# Substitutions in a minibinder against a Streptomyces thioesterase

The target was a thioesterase from Streptomyces.

Target sequence: MTFFTFECPIRWSDMDANGHVNNAVYARYLEETRVNMFADLVPSDPQERLRQNFVVSEQTMKFLQPLVYRTEPVAIVARVTGMKAVSFSLECEIQDDQATYLKASTLMAAYDSTQGRVRRLTAAERDSLSRFTECRDSLAA

Starting binder: GRERTVRIVESDFLLLAKEFDDAYDEAAAAGLSDDDAAARADASVEEWERRHGPVQLFEVVVEVN

Backbone model:
Amino acid sequence: MTFFTFECPIRWSDMDANGHVNNAVYARYLEETRVNMFADLVPSDPQERLRQNFVVSEQTMKFLQPLVYRTEPVAIVARVTGMKAVSFSLECEIQDDQATYLKASTLMAAYDSTQGRVRRLTAAERDSLSRFTECRDSLAA
Amino acid sequence: GRERTVRIVESDFLLLAKEFDDAYDEAAAAGLSDDDAAARADASVEEWERRHGPVQLFEVVVEVN
């Protein structure tokens, strides 16, 4: 198991004037995926969440095929492709059995919002993220 | 159709994380412990901030929640 899968609902209100998912909405789908992927790491205390925050440093989205409304969810597949002391990389694809609609690369930084500083990934965070790496021995040694 | 690429860069976070990670990796390669490498990387980020000015936190926050 080298990746995470999120079954993402498509909302009628996500469509733009052309009848396709609005480009800005894809960023929200990717965010929803990360929220579910990291759910086991989220502190219940809102103040603690500020100390254990993650922020997007950079995100690249390649729009391959238009996605249209349907009642069935679309799959979002995510994997961790790199992990450093304070940052990690995700590769995501939005897809179904018919097409790949979007590919994304996202660089995340661990951040302590209360101190205004990047922070090291914790051991628990590293363990959780390692479940989704393609080659744990070559990356996480 | 809809084939295009959008790149979003939160430049201050990108630069801070890169500065830390590069300094951490250099210190770790030189044989420092994780804590000593982190202390060295913290110092490098502080020096970077002295040269380039402080990062504006509320200006660059993109929440993943």
């Amino acid at each position: 198991m080298t990746f995470f899968t999120f079954e993402c609902p498509i909302r009628w209100s996500d469509m733009d004037a052309n009848g396709h998912v609005n480009n800005a909405v894809y960023a929200r789908y990717l965010e929803e995926t990360r929220v579910n992927m990291f759910a086991d790491l989220v502190p219940s205390d809102p103040q603690e969440r500020l100390r254990q925050n993650f922020v997007v440093s950079e995100q690249t989205m390649k729009f391959l095929q238009p996605l249209v409304y349907r009642t069935e969810p679309v799959a979002i597949v995510a994997r961790v492709t790199g992990m450093k002391a304070v940052s990690f990389s995700l590769e995501c694809e939005i897809q179904d059995d018919q097409a790949t609609y979007l590919k994304a690369s996202t660089l995340m930084a661990a951040y302590d919002s209360t101190q205004g500083r990047v922070r090291r990934l914790t051991a628990a965070e590293r363990d959780s993220l390692s479940r989704f790496t393609e080659c744990r021995d070559s990356l996480a040694a | 159709g809809r084939e295009r690429t959008v790149r979003i860069v939160e430049s201050d976070f990108l630069l801070l994380a890169k500065e830390f990670d590069d300094a951490y990796d250099e210190a770790a390669a030189a044989g420092l412990s994780d804590d000593d490498a982190a202390a060295r990387a913290d110092a490098s980020v502080e020096e970077w901030e002295r040269r380039h000015g402080p990062v504006q936190l509320f200006e660059v926050v993109v929440e993943v929640n």

Every structure here was computed, and every statement about binding rests on a prediction rather than a measurement.

1. The first mutant carried Glu3Ser, Arg4Glu, Phe20Asp and Asp21Lys, and scored far below the starting design, with no reliable binding pose. In the binder's first helix, Phe20 had rested against the target's Ala85, Val86, Val118 and Arg120, while Asp21 had hydrogen-bonded to Ser87 and the backbone of Ala85 and Val86. Burying a charge at position 20 and putting a lysine beside the target's Lys84 were both plausible costs.

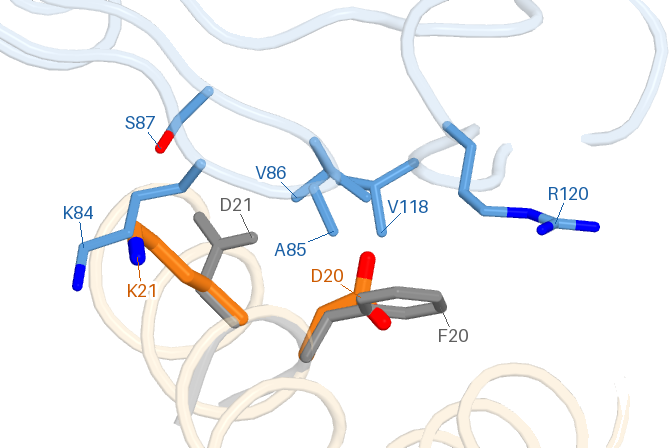
Phe20Asp and Asp21Lys near target Lys84 to Ser87, Val118 and Arg120, with old side chains gray, new ones orange and target residues blue. The close-ups each come from a single predicted structure, whose polar contacts are dashed; a bond that most other predictions lack is treated as absent in the text.

2. Glu3Leu, Phe13Pro, Ala38Leu and Asp42Glu brought a large predicted loss and left the pose uncertain. The binder's Phe13 had covered the target's Val55, Ser57 and Tyr111. Proline removed that ring and may also have distorted the first helix.

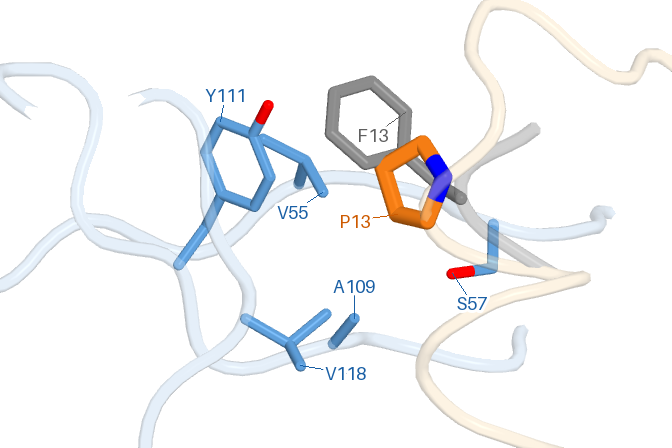
Phe13Pro with target Val55, Ser57 and Tyr111.

3. With Arg2Lys, Glu10Lys, Asp21Leu and Glu46Arg, predicted affinity was far lower. No trustworthy complex emerged. Leucine could not supply the side-chain hydrogen bonds of Asp21, and the binder's Glu46, in the second helix, had formed a salt bridge with the target's Arg117. Neither substitution was isolated.

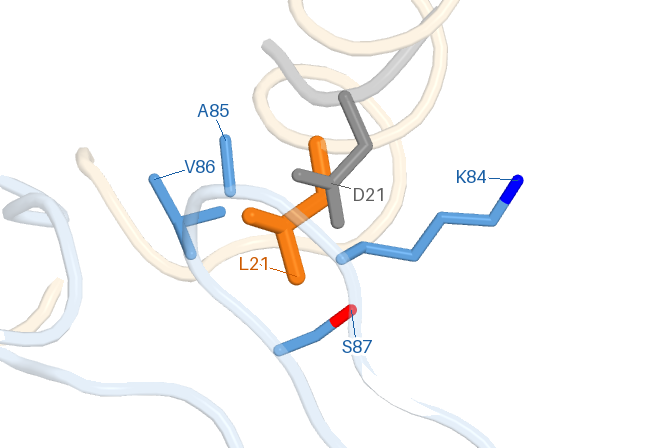
Asp21Leu beside target Lys84 to Ser87.

4. A mutant combining Ile8Phe, Glu10Arg, Leu14Ala and Asp25Asn underperformed in silico, again without a dependable pose. Ile8 and Glu10, on the binder's first strand, had paired through their backbones with the target's Gln59 and Ser57. Alanine shortened a side chain that had touched Ser57, and asparagine removed the charge that had paired with target Lys84.

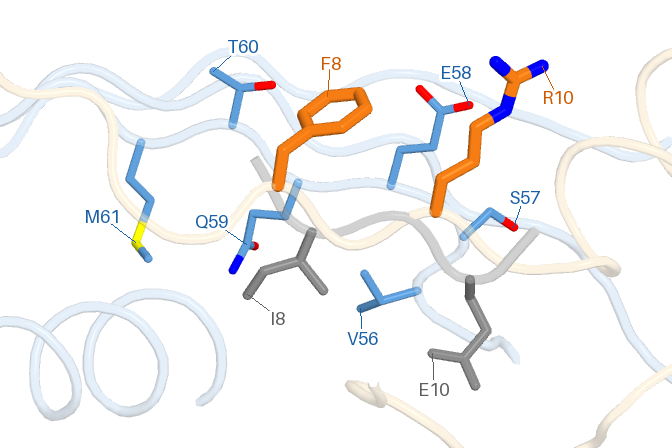
Ile8Phe and Glu10Arg along target Val56 to Met61.

5. Thr5Trp, Asp21Lys, Leu57His and Val64Glu made a much poorer predicted binder that could not be placed with confidence. Lysine again stood where an acid had accepted hydrogen bonds from the target's loop. The binder's Leu57, which had leaned on target Tyr111, changed too, so the cause remained open.

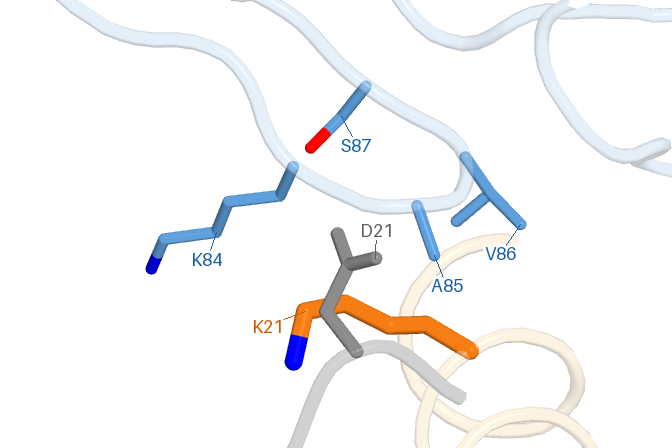
Asp21Lys beside target Lys84 to Ser87.

6. Arg2Lys, Glu10Lys, Asp21Leu and Asn65Ser scored far below the current lead, still the starting design. The pose was unresolved. This mutant shared three substitutions with mutant 3 but kept Glu46, so that residue was not enough to rescue it. Since Arg2 had made no lasting contact, suspicion fell on binder positions 10 and 21.

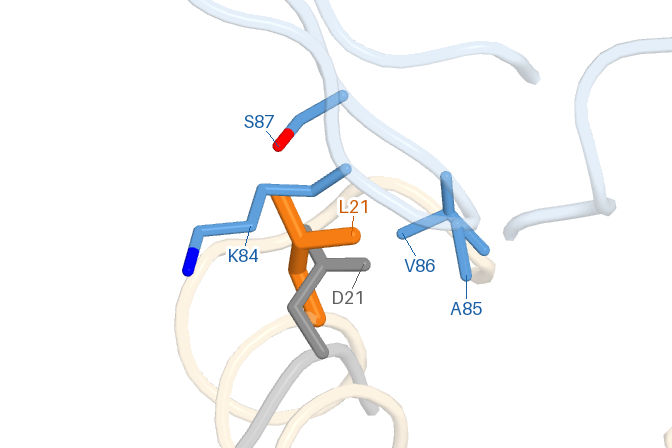
Asp21Leu with target Lys84, Ala85, Val86 and Ser87.

7. Val64Phe and Asn65Phe left predicted affinity about level, and were not kept. These positions at the end of the binder's second strand stayed clear of the target before and after, so the rings apparently had nothing to engage.

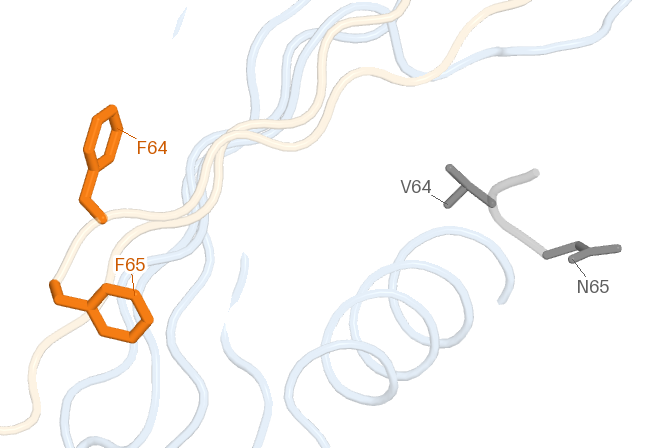
Val64Phe and Asn65Phe, with no target residue close enough to draw.

8. Thr5Tyr, Asp21Tyr, Tyr24Met and Asp25Glu underperformed badly in silico and gave no credible pose. Three of the replaced binder residues had gripped one target loop: Asp21 through hydrogen bonds, Tyr24 against Ala85, and Asp25 through a salt bridge to Lys84. A bulky tyrosine probably fitted poorly in place of the compact Asp21.

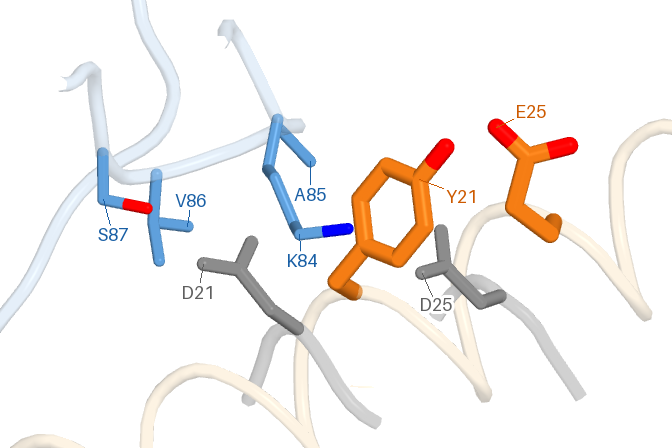
Asp21Tyr and Asp25Glu near target Lys84 to Ser87.

9. Predicted affinity was far lower with Arg2Val, Asp21Phe, Asp34Glu and Leu57Met, and the binder's placement was doubtful. Phenylalanine offered no acceptor for the target's backbone NH groups or Ser87. That fitted the earlier replacements of Asp21, though each had come with other substitutions.

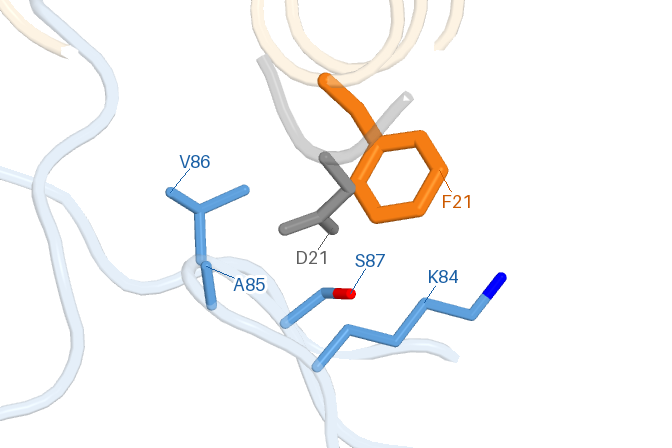
Asp21Phe beside target Lys84 to Ser87.

10. Glu10Phe and Leu57Pro produced a predicted gain, and this mutant became the current lead. The binder's Phe10 kept the backbone hydrogen bond and packing with target Ser57, and reached Val56 as well. Pro57 gave up the loop's contact with target Tyr111, and binder Val6 no longer packed against Met61. The added hydrophobic contact seemed the likelier benefit, but the two substitutions were not separated.

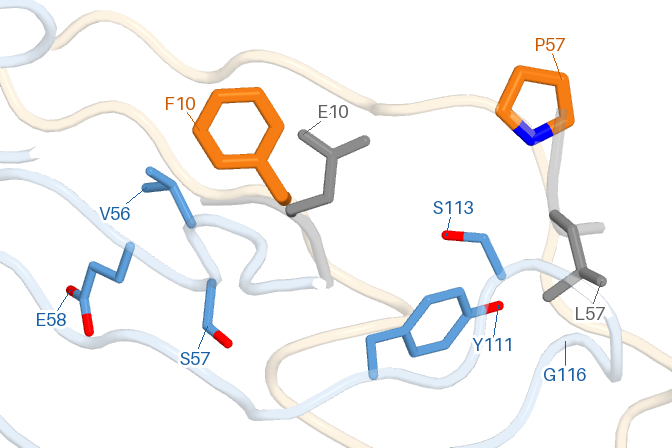
Glu10Phe and Leu57Pro with target Val56, Ser57 and Tyr111.

11. Phe13Tyr, Leu16Thr, His52Asn and Phe58Asp scored far above the current lead, and all four were carried forward. The binder's Tyr13 lay against the same target residues as before, Val55, Ser57 and Tyr111. Thr16, like the leucine, only grazed target Val118, and positions 52 and 58 stayed out of contact. The contacts did not explain so large a gain.

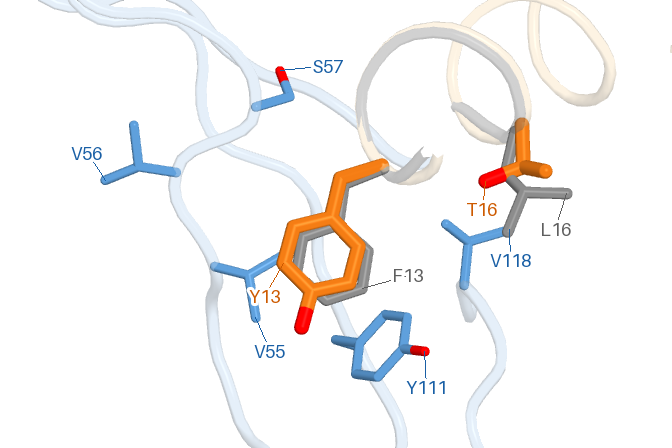
Phe13Tyr and Leu16Thr with target Val55, Ser57, Tyr111 and Val118.

12. Tyr13Lys, Ala17Gln, Phe20Tyr and Glu49Gln gave a much poorer predicted binder. Gln17 gained packing against the target's Ser87 and Ala109, and Tyr20 kept the old ring's partners. Lys13, however, merely brushed target Val55, and Gln49 lost a salt bridge to Arg117. A flexible, charged chain was probably a poor substitute for the flat ring at position 13.

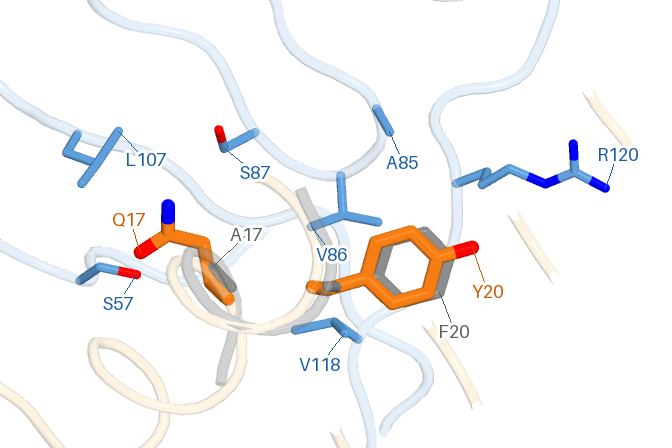
Phe20Tyr and Ala17Gln near target Ala85 to Ser87, Val118 and Arg120.

13. A large predicted loss followed Arg4Thr, Arg7Asn, Ile8Tyr and Asp35Asn. The binder's Thr4 and Tyr8 kept their backbone hydrogen bonds and added packing on target Phe63 and Met61, respectively. But Asn7 traded a salt bridge with target Glu58 for hydrogen bonds to Glu58 and Thr60, and Asn35 lost the bridge to Arg120. The missing charge pairs may have outweighed the new contacts.

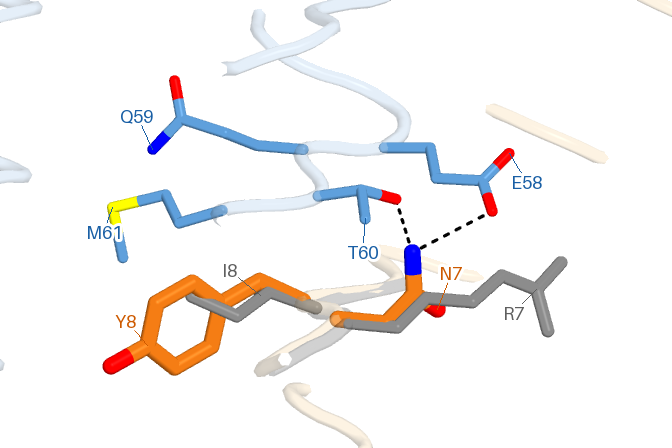
Ile8Tyr and Arg7Asn along target Glu58 to Met61.

14. Val9Ile, Phe10Leu, Tyr13Arg and Glu46Phe underperformed the current lead by a wide margin in silico. The binder's Leu10 held its backbone bond but lost the packing on target Val56 and Ser57. Arg13 retained only Val55, and Phe46 lost contact with Arg117. Removing both rings from this part of the target's strand was a likely cause.

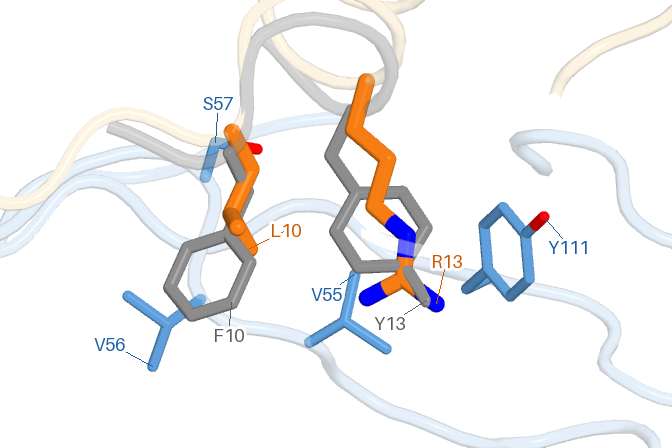
Tyr13Arg and Phe10Leu with target Val55, Val56, Ser57 and Tyr111.

15. With Asp35Glu, Glu46Arg, Gln56Asn and Glu59Arg, predicted affinity was higher, and this mutant became the current lead. Two salt bridges disappeared: Glu35 let go of target Arg120, and Arg46 placed a positive charge near Arg117. Neighbours on the binder's second helix may have compensated, since Asp34 now paired with Arg120 and Val45 packed against Arg117. Positions 56 and 59 made no steady contact, and the source of the gain remained unclear.

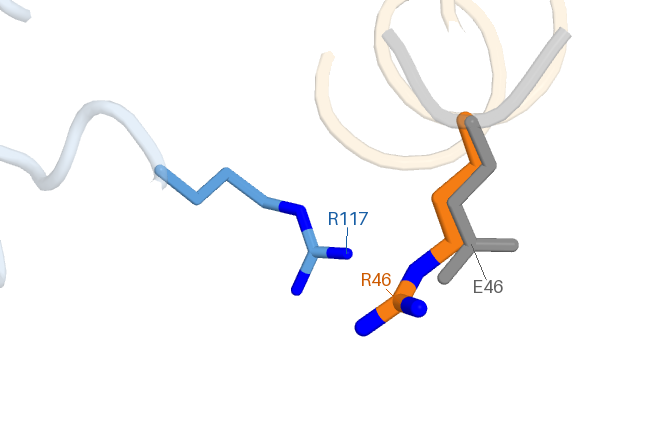
Glu46Arg beside target Arg117.

16. Arg4Gln, Asp25Tyr, Ala38Val and Asp42Ser scored about the same as the current lead, which was retained. The binder's Gln4 added a hydrogen bond to target Asn23, and Val38 still touched Arg120. Tyr25 exchanged the Lys84 salt bridge for packing on target Lys84, Ala85 and Ala141, plus a hydrogen bond to the Ala85 backbone. Binder Val45 lost its contact with Arg117. Gains and losses may have cancelled.

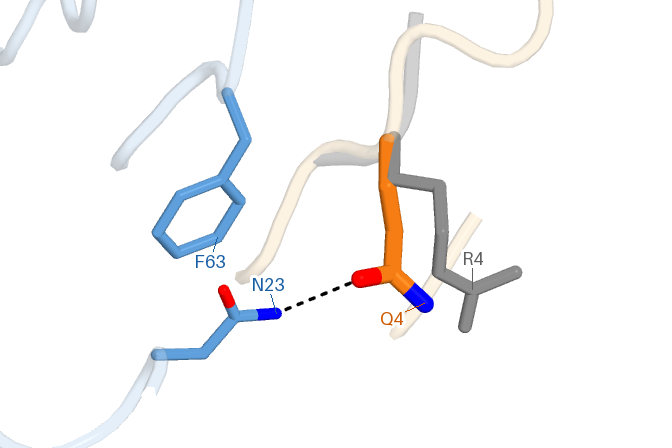
Arg4Gln with target Asn23 and Phe63.

17. Glu19Ala and Arg46Glu made no appreciable difference in silico and were not adopted. The binder's Glu46 restored the salt bridge to target Arg117, Ala38 lost its packing on Arg120, and position 19 stayed out of contact. Turning a like-charge pairing into an attraction thus brought no net benefit, perhaps because water screened these charges.

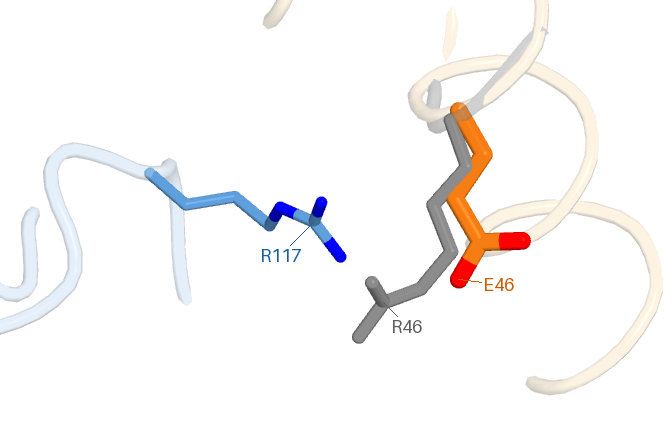
Arg46Glu beside target Arg117.

18. Tyr13Phe and Asp21Leu caused a large predicted loss. The binder's Phe13 kept all three of the tyrosine's packing partners. Leu21 packed against target Lys84, Ala85 and Val86 but lost the aspartate's hydrogen bonds, while the neighbouring Phe20 contact with Ala85 and Asp25 bridge to Lys84 also vanished. This pointed to position 21, although Tyr13 had arrived with a large gain and its reversal could have mattered too.

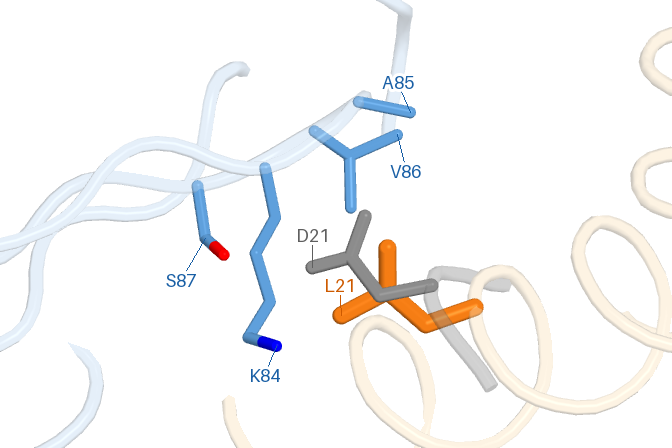
Asp21Leu against target Lys84 to Ser87.

19. Thr16Ser, Ala17Val, Asp21Ser and Ala38Gly scored below the current lead. The binder's Val17 gained packing on target Ser87 and Ala109, but Ser21 made only glancing contact with the loop. Tyr24 lost its hold on target Ala85, and Gly38 scarcely reached Arg120. Serine, though polar, was apparently unable to stand in for aspartate.

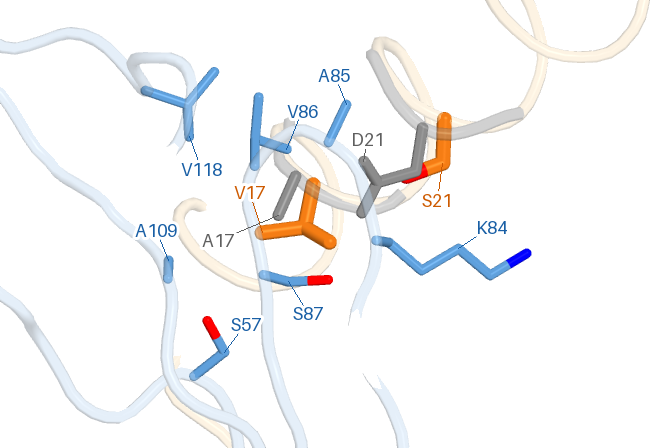
Ala17Val and Asp21Ser near target Lys84 to Ser87 and Ala109.

The best design was mutant 15, which included the substitutions of mutants 10 and 11. It scored far above the start and had a confidently predicted interface.

Final binder: GRERTVRIVFSDYLLTAKEFDDAYDEAAAAGLSDEDAAARADASVREWERRNGPVNPDRVVVEVN

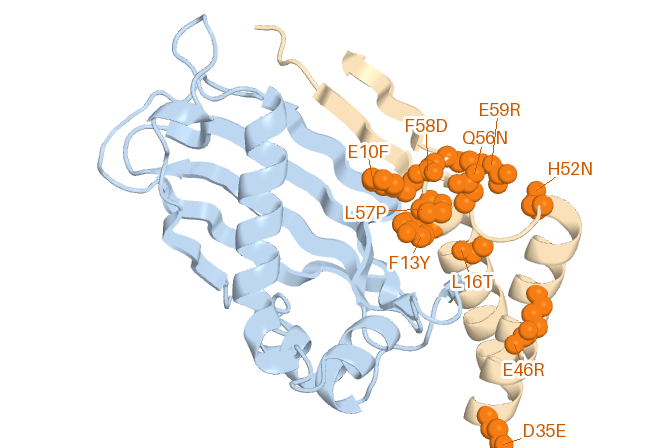
The final complex, with the target pale blue, the binder pale orange and the side chains that differ from the start as orange spheres.

The predictions favored a binder that paired backbones with the target's strand, using positions 4, 6, 8 and 10 against Phe63, Met61, Gln59 and Ser57. Along that strand, they favored Arg7 opposite target Glu58 and aromatic rings at positions 10 and 13 over Val55, Val56, Ser57 and Tyr111. At the target's Lys84 to Ser87 segment, they favored Asp21 as a compact, charged hydrogen-bond acceptor, flanked by rings at 20 and 24. Position 25 tolerated either aspartate or tyrosine in the combinations tried.

On the second helix, the preferred design kept Asp34 and Glu49 opposite target Arg120 and Arg117, while position 46 accepted either charge. The predictions argued against replacing Asp21, putting proline or a basic residue at 13, or making position 10 basic, and extra rings at the binder's C-terminus added nothing. Because every mutant carried several substitutions, each of these preferences remained an inference.